Researcher: This site mixes exposed hydrophobic side chains on a beta sheet with acidic and basic ones, so a binder has to cover greasy surface without stranding a charge. The target is a BrnT family toxin from Alphaproteobacteria, possibly just one domain, and the binder is a nanobody.

Target sequence: MDLEYDEEKRQRTLRERGLNFSDATKVFDSLEIELVDDRFDYGEVRIISFGQIDDRPVAIVWTPRGTHRRRIISMRYVHEREIEARKRALD

Starting nanobody: QVQLQESGGGLVQAGGSLRLSCAVSGISFSKYSAYWYRQAPGKQRELVAIIAINNGIYYADSAKGRFTISRDNTKNTVYLQMDNLKPEDTAVYYCNAIRRSGDYWGQGTQVTVSS

How do they meet?

Modeller: Every structure and binding effect here, however plausible, is a prediction and not a measurement. Numbering runs sequentially along each chain, with no antibody scheme. The nanobody's CDR1 and CDR2 lie against the target's sheet, with Ser33 hydrogen-bonded to target Glu34. CDR3 reaches target Asp29 in a helix, and its Asp103 forms a salt bridge with target Arg70. Each candidate is compared with the incumbent, the best design so far.

Researcher: What happens with Phe29 to Val, Asn54 to Thr and Arg100 to Lys, one in each CDR?

Modeller: The combination is predicted to be deleterious, and no reliable pose emerges. In the starting design, Phe29 has no steady target contact, Asn54 rests against target Ile33 and Leu90, and Arg100 lies against target Asp29. The loss cannot be assigned to any one mutation.

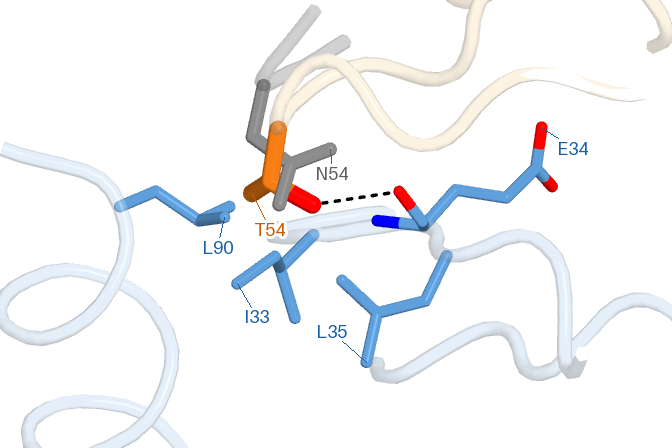
Asn54 to Thr near target Ile33, Glu34, Leu35 and Leu90, with the old side chain gray, the new one orange and target residues blue. Dashes in these pictures mark polar contacts in a single prediction; the description keeps to bonds found in a majority of the models.

Researcher: And Ile98 to Met, in CDR3?

Modeller: That is computed to be unfavorable. Ile98 sits against target Arg70, whereas the methionine version cannot be placed with confidence. Exchanging a branched side chain for a flexible one might loosen the loop, but the contacts don't establish a cause.

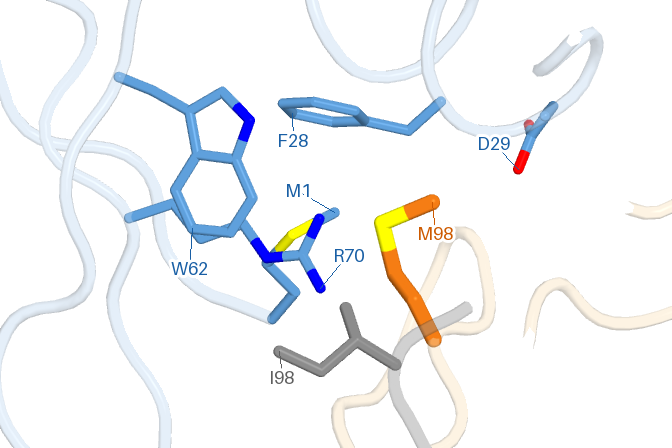
Ile98 to Met, with target Phe28, Asp29, Trp62 and Arg70.

Researcher: How does Ala52 to Leu in CDR2 fare?

Modeller: It is predicted to be strongly beneficial, and becomes the incumbent. Alanine only grazes target Glu34, while leucine fits against target Glu34, Leu35, Val36 and Ile47, probably filling an empty space over the sheet. Other contacts appear too: the nanobody's Asn54 and Trp105 hydrogen-bond to the backbone of target Glu34 and Thr67 respectively, and its Asp103 meets target His68. This suggests that the whole binder seats better.

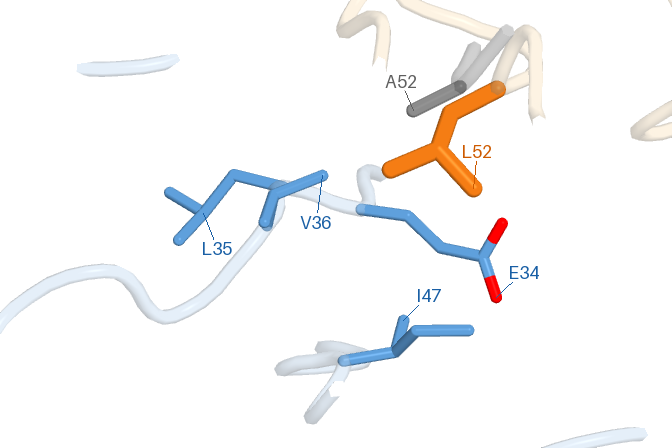
Ala52 to Leu, with target Glu34, Leu35, Val36 and Ile47.

Researcher: What about its neighbor, Ile53 to Phe?

Modeller: The predicted effect is neutral, so the incumbent stays. Isoleucine touches target Leu31 and Glu34, and the ring adds target Ile33. There is apparently room for an aromatic group, but the extra coverage brings no clear gain.

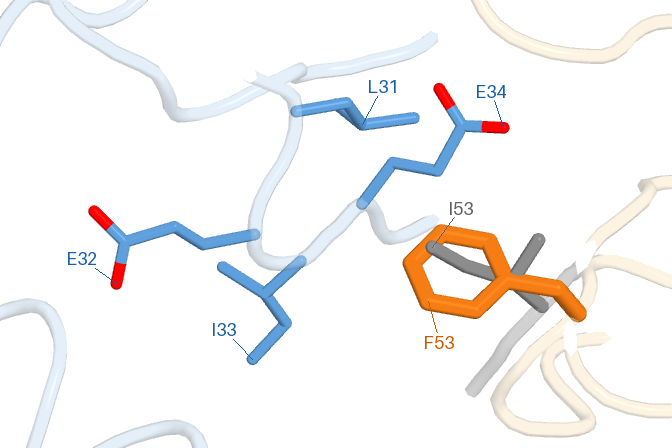
Ile53 to Phe, beside target Leu31, Glu32, Ile33 and Glu34.

Researcher: Suppose we combine Leu52 to Ile, Asn54 to Asp and Arg100 to Trp.

Modeller: This candidate is computed to be very unfavorable, with no dependable pose. It alters Leu52's fit on the sheet, Asn54's bond to the target Glu34 backbone, and Arg100, which lies against target Asp29 and bonds through its backbone to target Arg70. Adding an acid and removing a base near target carboxylates could be costly, though none of these mutations is isolated.

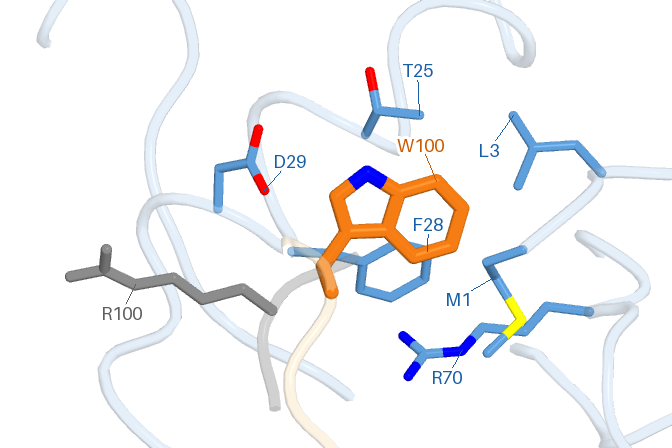
Arg100 to Trp, among target Met1, Thr25, Phe28, Asp29 and Arg70.

Researcher: What of Lys31 to Ser, Gly56 to Val and Gly102 to Asp, spread across the CDRs?

Modeller: Together they are predicted to be beneficial, and all three enter the incumbent. Nanobody position 31 has no steady target contact either way. Val56 brushes target Glu34, Val36 and Leu90, where glycine made no lasting contact. Asp102 only skims target Arg70, giving up glycine's backbone hydrogen bond to it, and Leu52 loses touch with target Val36. These contacts don't readily explain the gain.

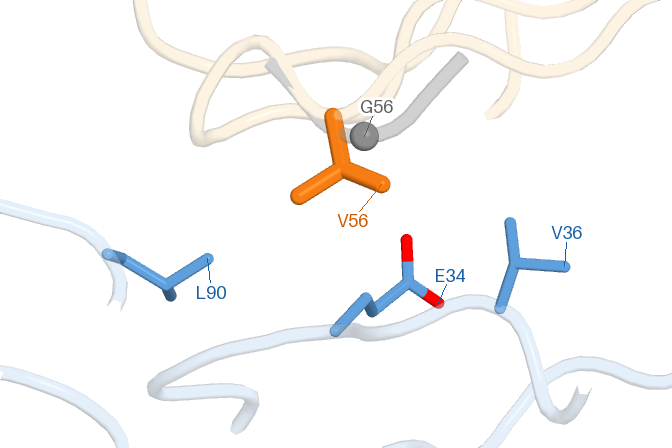
Gly56 to Val, near target Glu34, Val36 and Leu90.

Researcher: How about Ser33 to Arg in CDR1, with Val56 to Leu and Ser101 to Asn?

Modeller: A large deleterious effect is predicted, and the binding pose becomes uncertain. In the incumbent, Ser33 hydrogen-bonds to target Glu34, Val56 makes only light contact, and Ser101 bonds to target Asp29 through both backbone and side chain. Arginine might seem a natural partner for glutamate, but it may be too long for a place that suits serine. The other mutations could also be responsible.

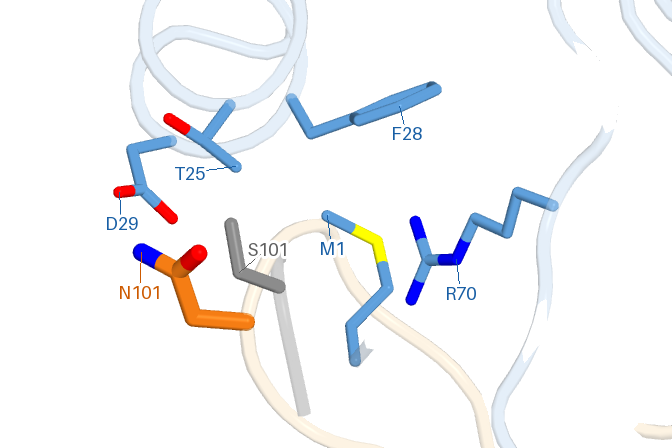
Ser101 to Asn, laid onto the earlier design's pose, with target Thr25, Phe28, Asp29 and Arg70.

Researcher: What does Ile53 to Phe do in the present incumbent?

Modeller: It is again predicted to be neutral and is not kept. Isoleucine now touches just target Leu31, while phenylalanine spreads along target Leu31, Glu32, Ile33 and Glu34. Part of that surface is acidic, which may limit the reward for covering it with a ring.

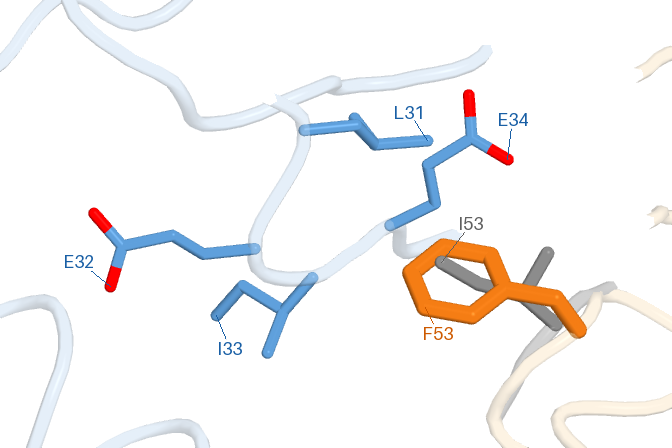
Ile53 to Phe, along target Leu31, Glu32, Ile33 and Glu34.

Researcher: And Ile98 to Met in this background?

Modeller: Here the computed effect is neutral, leaving the incumbent unchanged. Isoleucine is at the edge of contact with target Trp62 and Arg70, and methionine settles against that tryptophan. Since the same mutation is unfavorable in the starting design, its cost appears to depend on the rest of the binder.

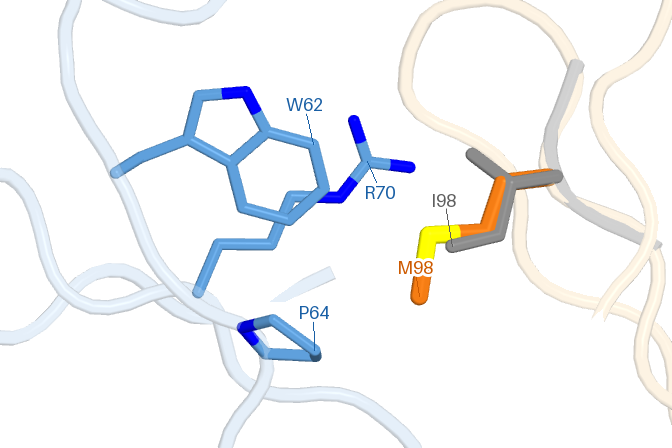
Ile98 to Met, with target Trp62, Pro64 and Arg70.

Researcher: Take Ser33 to Glu, along with Ile50 to Val and Tyr58 to Phe in CDR2.

Modeller: That set is computed to be highly unfavorable and yields no trustworthy pose. Ser33's partner is target Glu34, so a glutamate would probably bring like charges together. Ile50 and Tyr58 both cover target Val45, with Tyr58 also on target Val36, and both are trimmed. Repulsion is a plausible cause, but an unproven one.

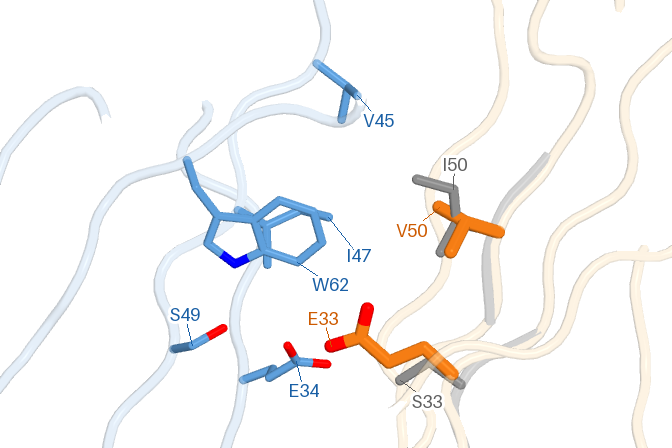
Ser33 to Glu and Ile50 to Val, laid onto the earlier design's pose, with target Glu34, Val45 and Ile47.

Researcher: What comes of Tyr35 to Trp in CDR1, plus Ile98 to Leu and Ser101 to Glu in CDR3?

Modeller: They are predicted to be strongly deleterious. Tyr35 rests on target Ile47, and tryptophan extends to target Val45, Trp62 and Pro64 as well. Leu98 stays as marginal as isoleucine. Glu101 touches target Met1, but replaces serine's hydrogen bonds to target Asp29 with a nearby like charge. Val56 gains target Leu90, while Ser33 loses its bond to target Glu34. The polar losses seem to outweigh the added hydrophobic contact.

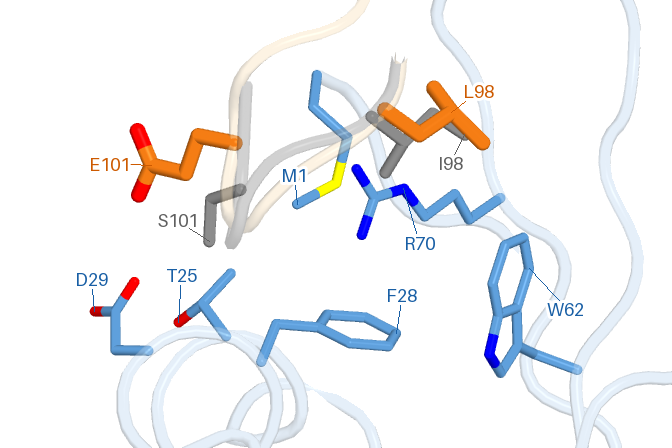
Ser101 to Glu and Ile98 to Leu, with target Met1, Asp29, Trp62 and Arg70.

Researcher: And Ser33 to Gly, Ile50 to Leu and Leu52 to His?

Modeller: The computed result is very unfavorable, and the nanobody adopts a different pose. Gly33 lacks the bond to target Glu34 and merely brushes target Asp38. His52 leaves target Glu34 and Leu35 to hydrogen-bond with target Asp38 and touch target Val45, which Leu50 still contacts as isoleucine did. Removing a hydroxyl and a hydrophobic anchor together may let the binder slip.

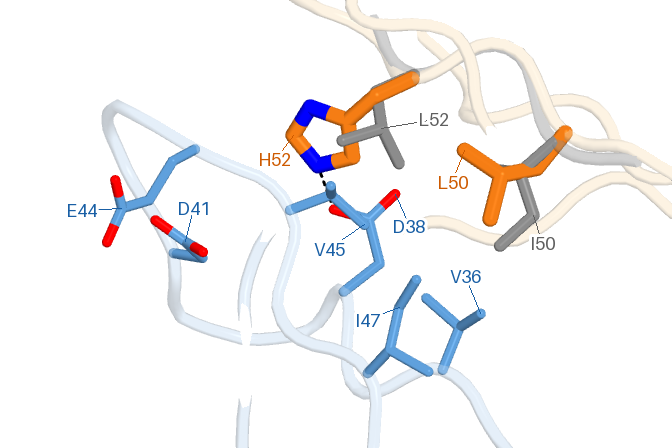
Leu52 to His and Ile50 to Leu, with the old binder laid onto the new pose, near target Val36, Asp38, Val45 and Ile47.

Researcher: Consider Leu52 to Ile, Asn54 to Arg and Asp103 to Glu.

Modeller: These are predicted to be severely deleterious, leaving no credible pose. The incumbent uses Leu52 against target Glu34 and Leu35, Asn54 for the bond to that strand's backbone, and Asp103 against target His68 and Arg70. Glutamate keeps the charge but lengthens the reach, and isoleucine moves the branch point. Both candidates carrying Ile52 fare badly, although each also changes nanobody position 54.

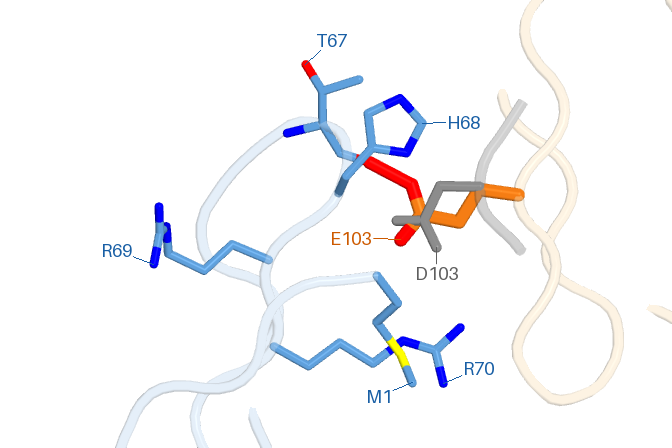
Asp103 to Glu, with target Thr67, His68, Arg69 and Arg70.

Researcher: What about Asn54 to Leu alone?

Modeller: It is computed to be unfavorable. Leucine keeps the contact with target Leu90 and adds target Ile33, and Val56 also gains target Leu90, but the hydrogen bond to the target Glu34 backbone disappears. The likely lesson is that added greasy contact does not repay leaving a backbone polar group without its partner.

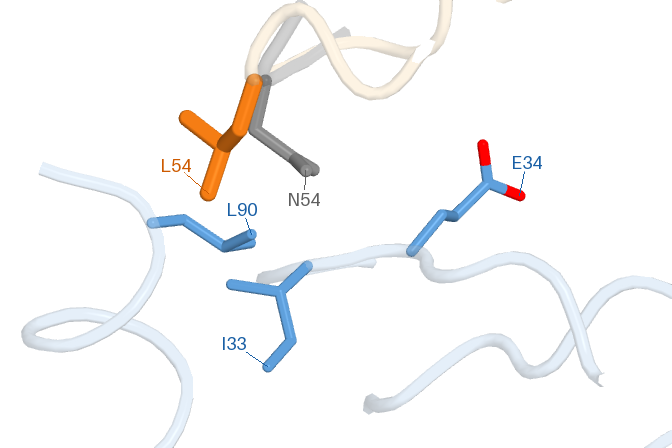
Asn54 to Leu, with target Ile33, Glu34 and Leu90.

Researcher: How do Ile50 to Tyr, Ile98 to Val and Arg100 to Lys fare?

Modeller: The prediction is markedly deleterious, with no well-defined pose. Tyrosine may crowd the spot where Ile50 meets target Val45, valine shortens a residue already on the fringe of target Trp62 and Arg70, and lysine removes Arg100's guanidinium from beside target Asp29. Their separate effects are unknown.

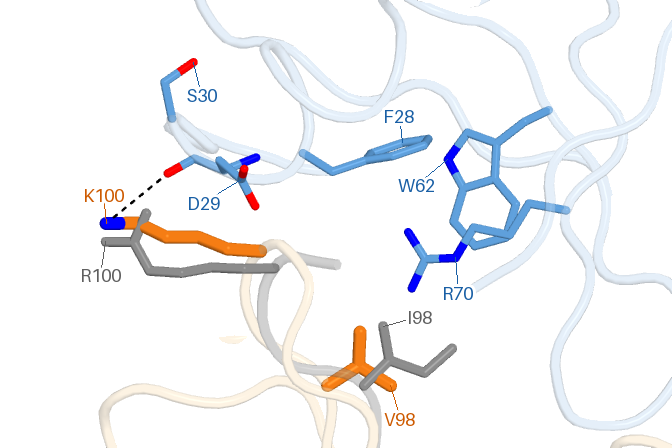
Arg100 to Lys and Ile98 to Val, with target Phe28, Asp29, Trp62 and Arg70.

Researcher: And Tyr35 to Phe by itself?

Modeller: That is predicted to be neutral, so tyrosine stays. Either ring lies against target Ile47, and Val56 picks up target Val36. The hydroxyl appears dispensable.

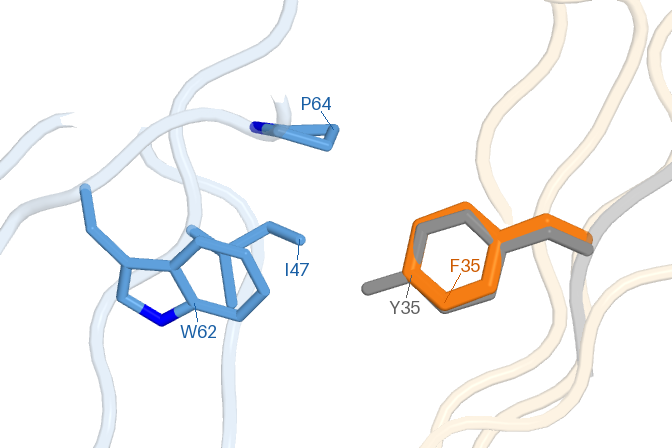
Tyr35 to Phe, with target Ile47, Trp62 and Pro64.

Researcher: What does Ile50 to Leu do alone?

Modeller: Its computed effect is neutral, and the incumbent stands. Both isomers cover target Val45, and Val56 again meets target Val36. This tolerance suggests that the earlier change of pose owes more to Gly33, His52 or both.

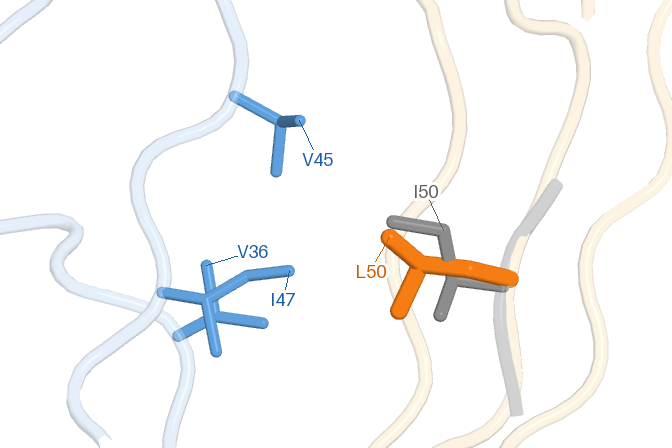
Ile50 to Leu, with target Val36, Val45 and Ile47.

Researcher: What about Tyr32 to Ile in CDR1, together with Ile53 to Phe and Asn54 to Thr?

Modeller: The combination is computed to be favorable and becomes the incumbent. Neither residue at nanobody position 32 contacts the target steadily. Phe53 extends beyond target Leu31 to Glu32, Ile33 and Glu34. Thr54 keeps the bond to the target Glu34 backbone and the contact with target Leu90, while nestling against target Ile33 and Glu34. Val56 gains target Val36, and Arg100 gains target Phe28.

Threonine's hydroxyl and methyl plausibly suit this mixed surface. Yet Thr54 also appears in an earlier deleterious combination, and Phe53 alone is neutral, so the credit belongs to the set.

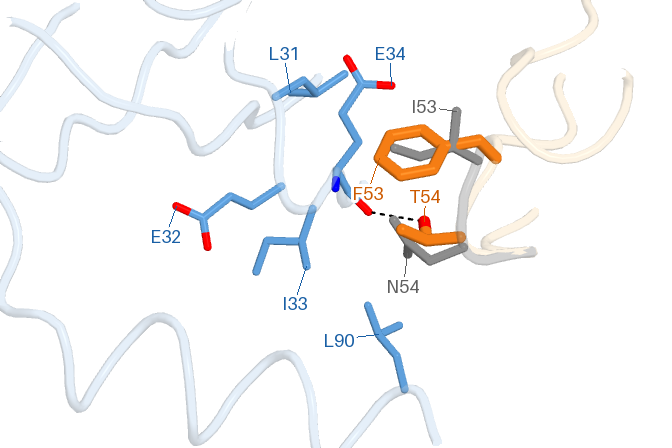
Asn54 to Thr and Ile53 to Phe, with target Leu31, Glu32, Ile33, Glu34 and Leu90.

Researcher: And Phe53 to Leu, Val56 to Ile and Ser101 to His?

Modeller: This candidate is predicted to be deleterious. Leu53 keeps target Leu31 and Glu34 but gives up target Glu32 and Ile33. Ile56 reaches beyond target Val36 to Leu35 and Leu90. His101 retains serine's contact with target Met1 and its hydrogen bonds to target Asp29, adding target Thr25. Losing the ring may matter, but the contacts offer no clear explanation.

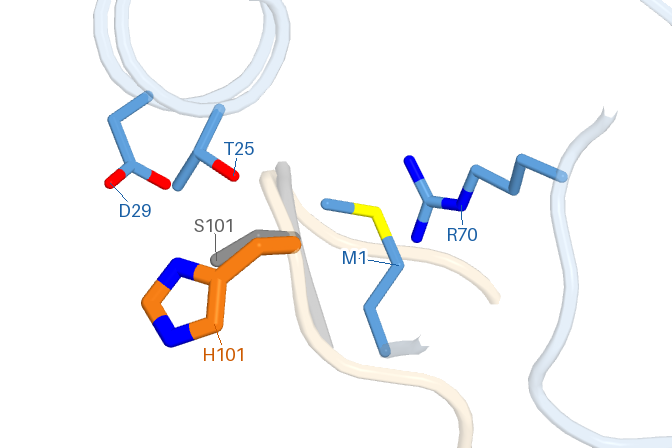
Ser101 to His, with target Met1, Thr25, Asp29 and Arg70.

Researcher: Which design is best overall?

Modeller: The incumbent carrying Ser31, Ile32, Leu52, Phe53, Thr54, Val56 and Asp102. It is predicted to bind far better than the start, with a confidently modelled interface.

Final nanobody: QVQLQESGGGLVQAGGSLRLSCAVSGISFSSISAYWYRQAPGKQRELVAIILFTNVIYYADSAKGRFTISRDNTKNTVYLQMDNLKPEDTAVYYCNAIRRSDDYWGQGTQVTVSS

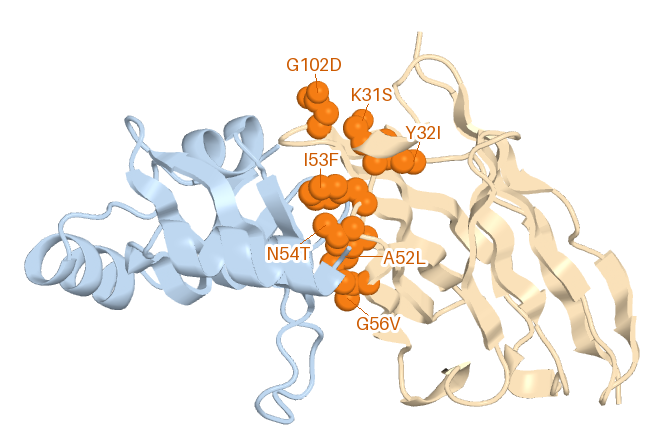
The whole final complex, with the target pale blue, the binder pale orange and side chains that differ from the start as orange spheres.

Researcher: So what does this target want from a binder?

Modeller: The predictions favor hydrophobic cover on the sheet, supported by well-placed hydrogen bonds. Nanobody Leu52, against target Glu34 and Leu35, has the clearest evidence. Around it, they favor an aromatic ring at binder position 35 over target Ile47, isoleucine or leucine at 50 by target Val45, and Val56 and Tyr58 by target Val36. Phe53 fits, though it gives no gain alone. Binder position 54 seems to need a compact polar side chain that bonds to the target Glu34 backbone.

The best design also retains Ser33 for target Glu34, Arg100 and Ser101 for target Asp29, Asp103 for target Arg70, and framework Leu47 and Trp105 for target Val45 and Thr67. Evidence on replacing those serines and charged residues comes only from combined mutations. With that caution, the predictions argue against acids facing target Glu34 or Asp29, against reshaping binder position 52, and against trading a hydrogen bond for more hydrophobic contact.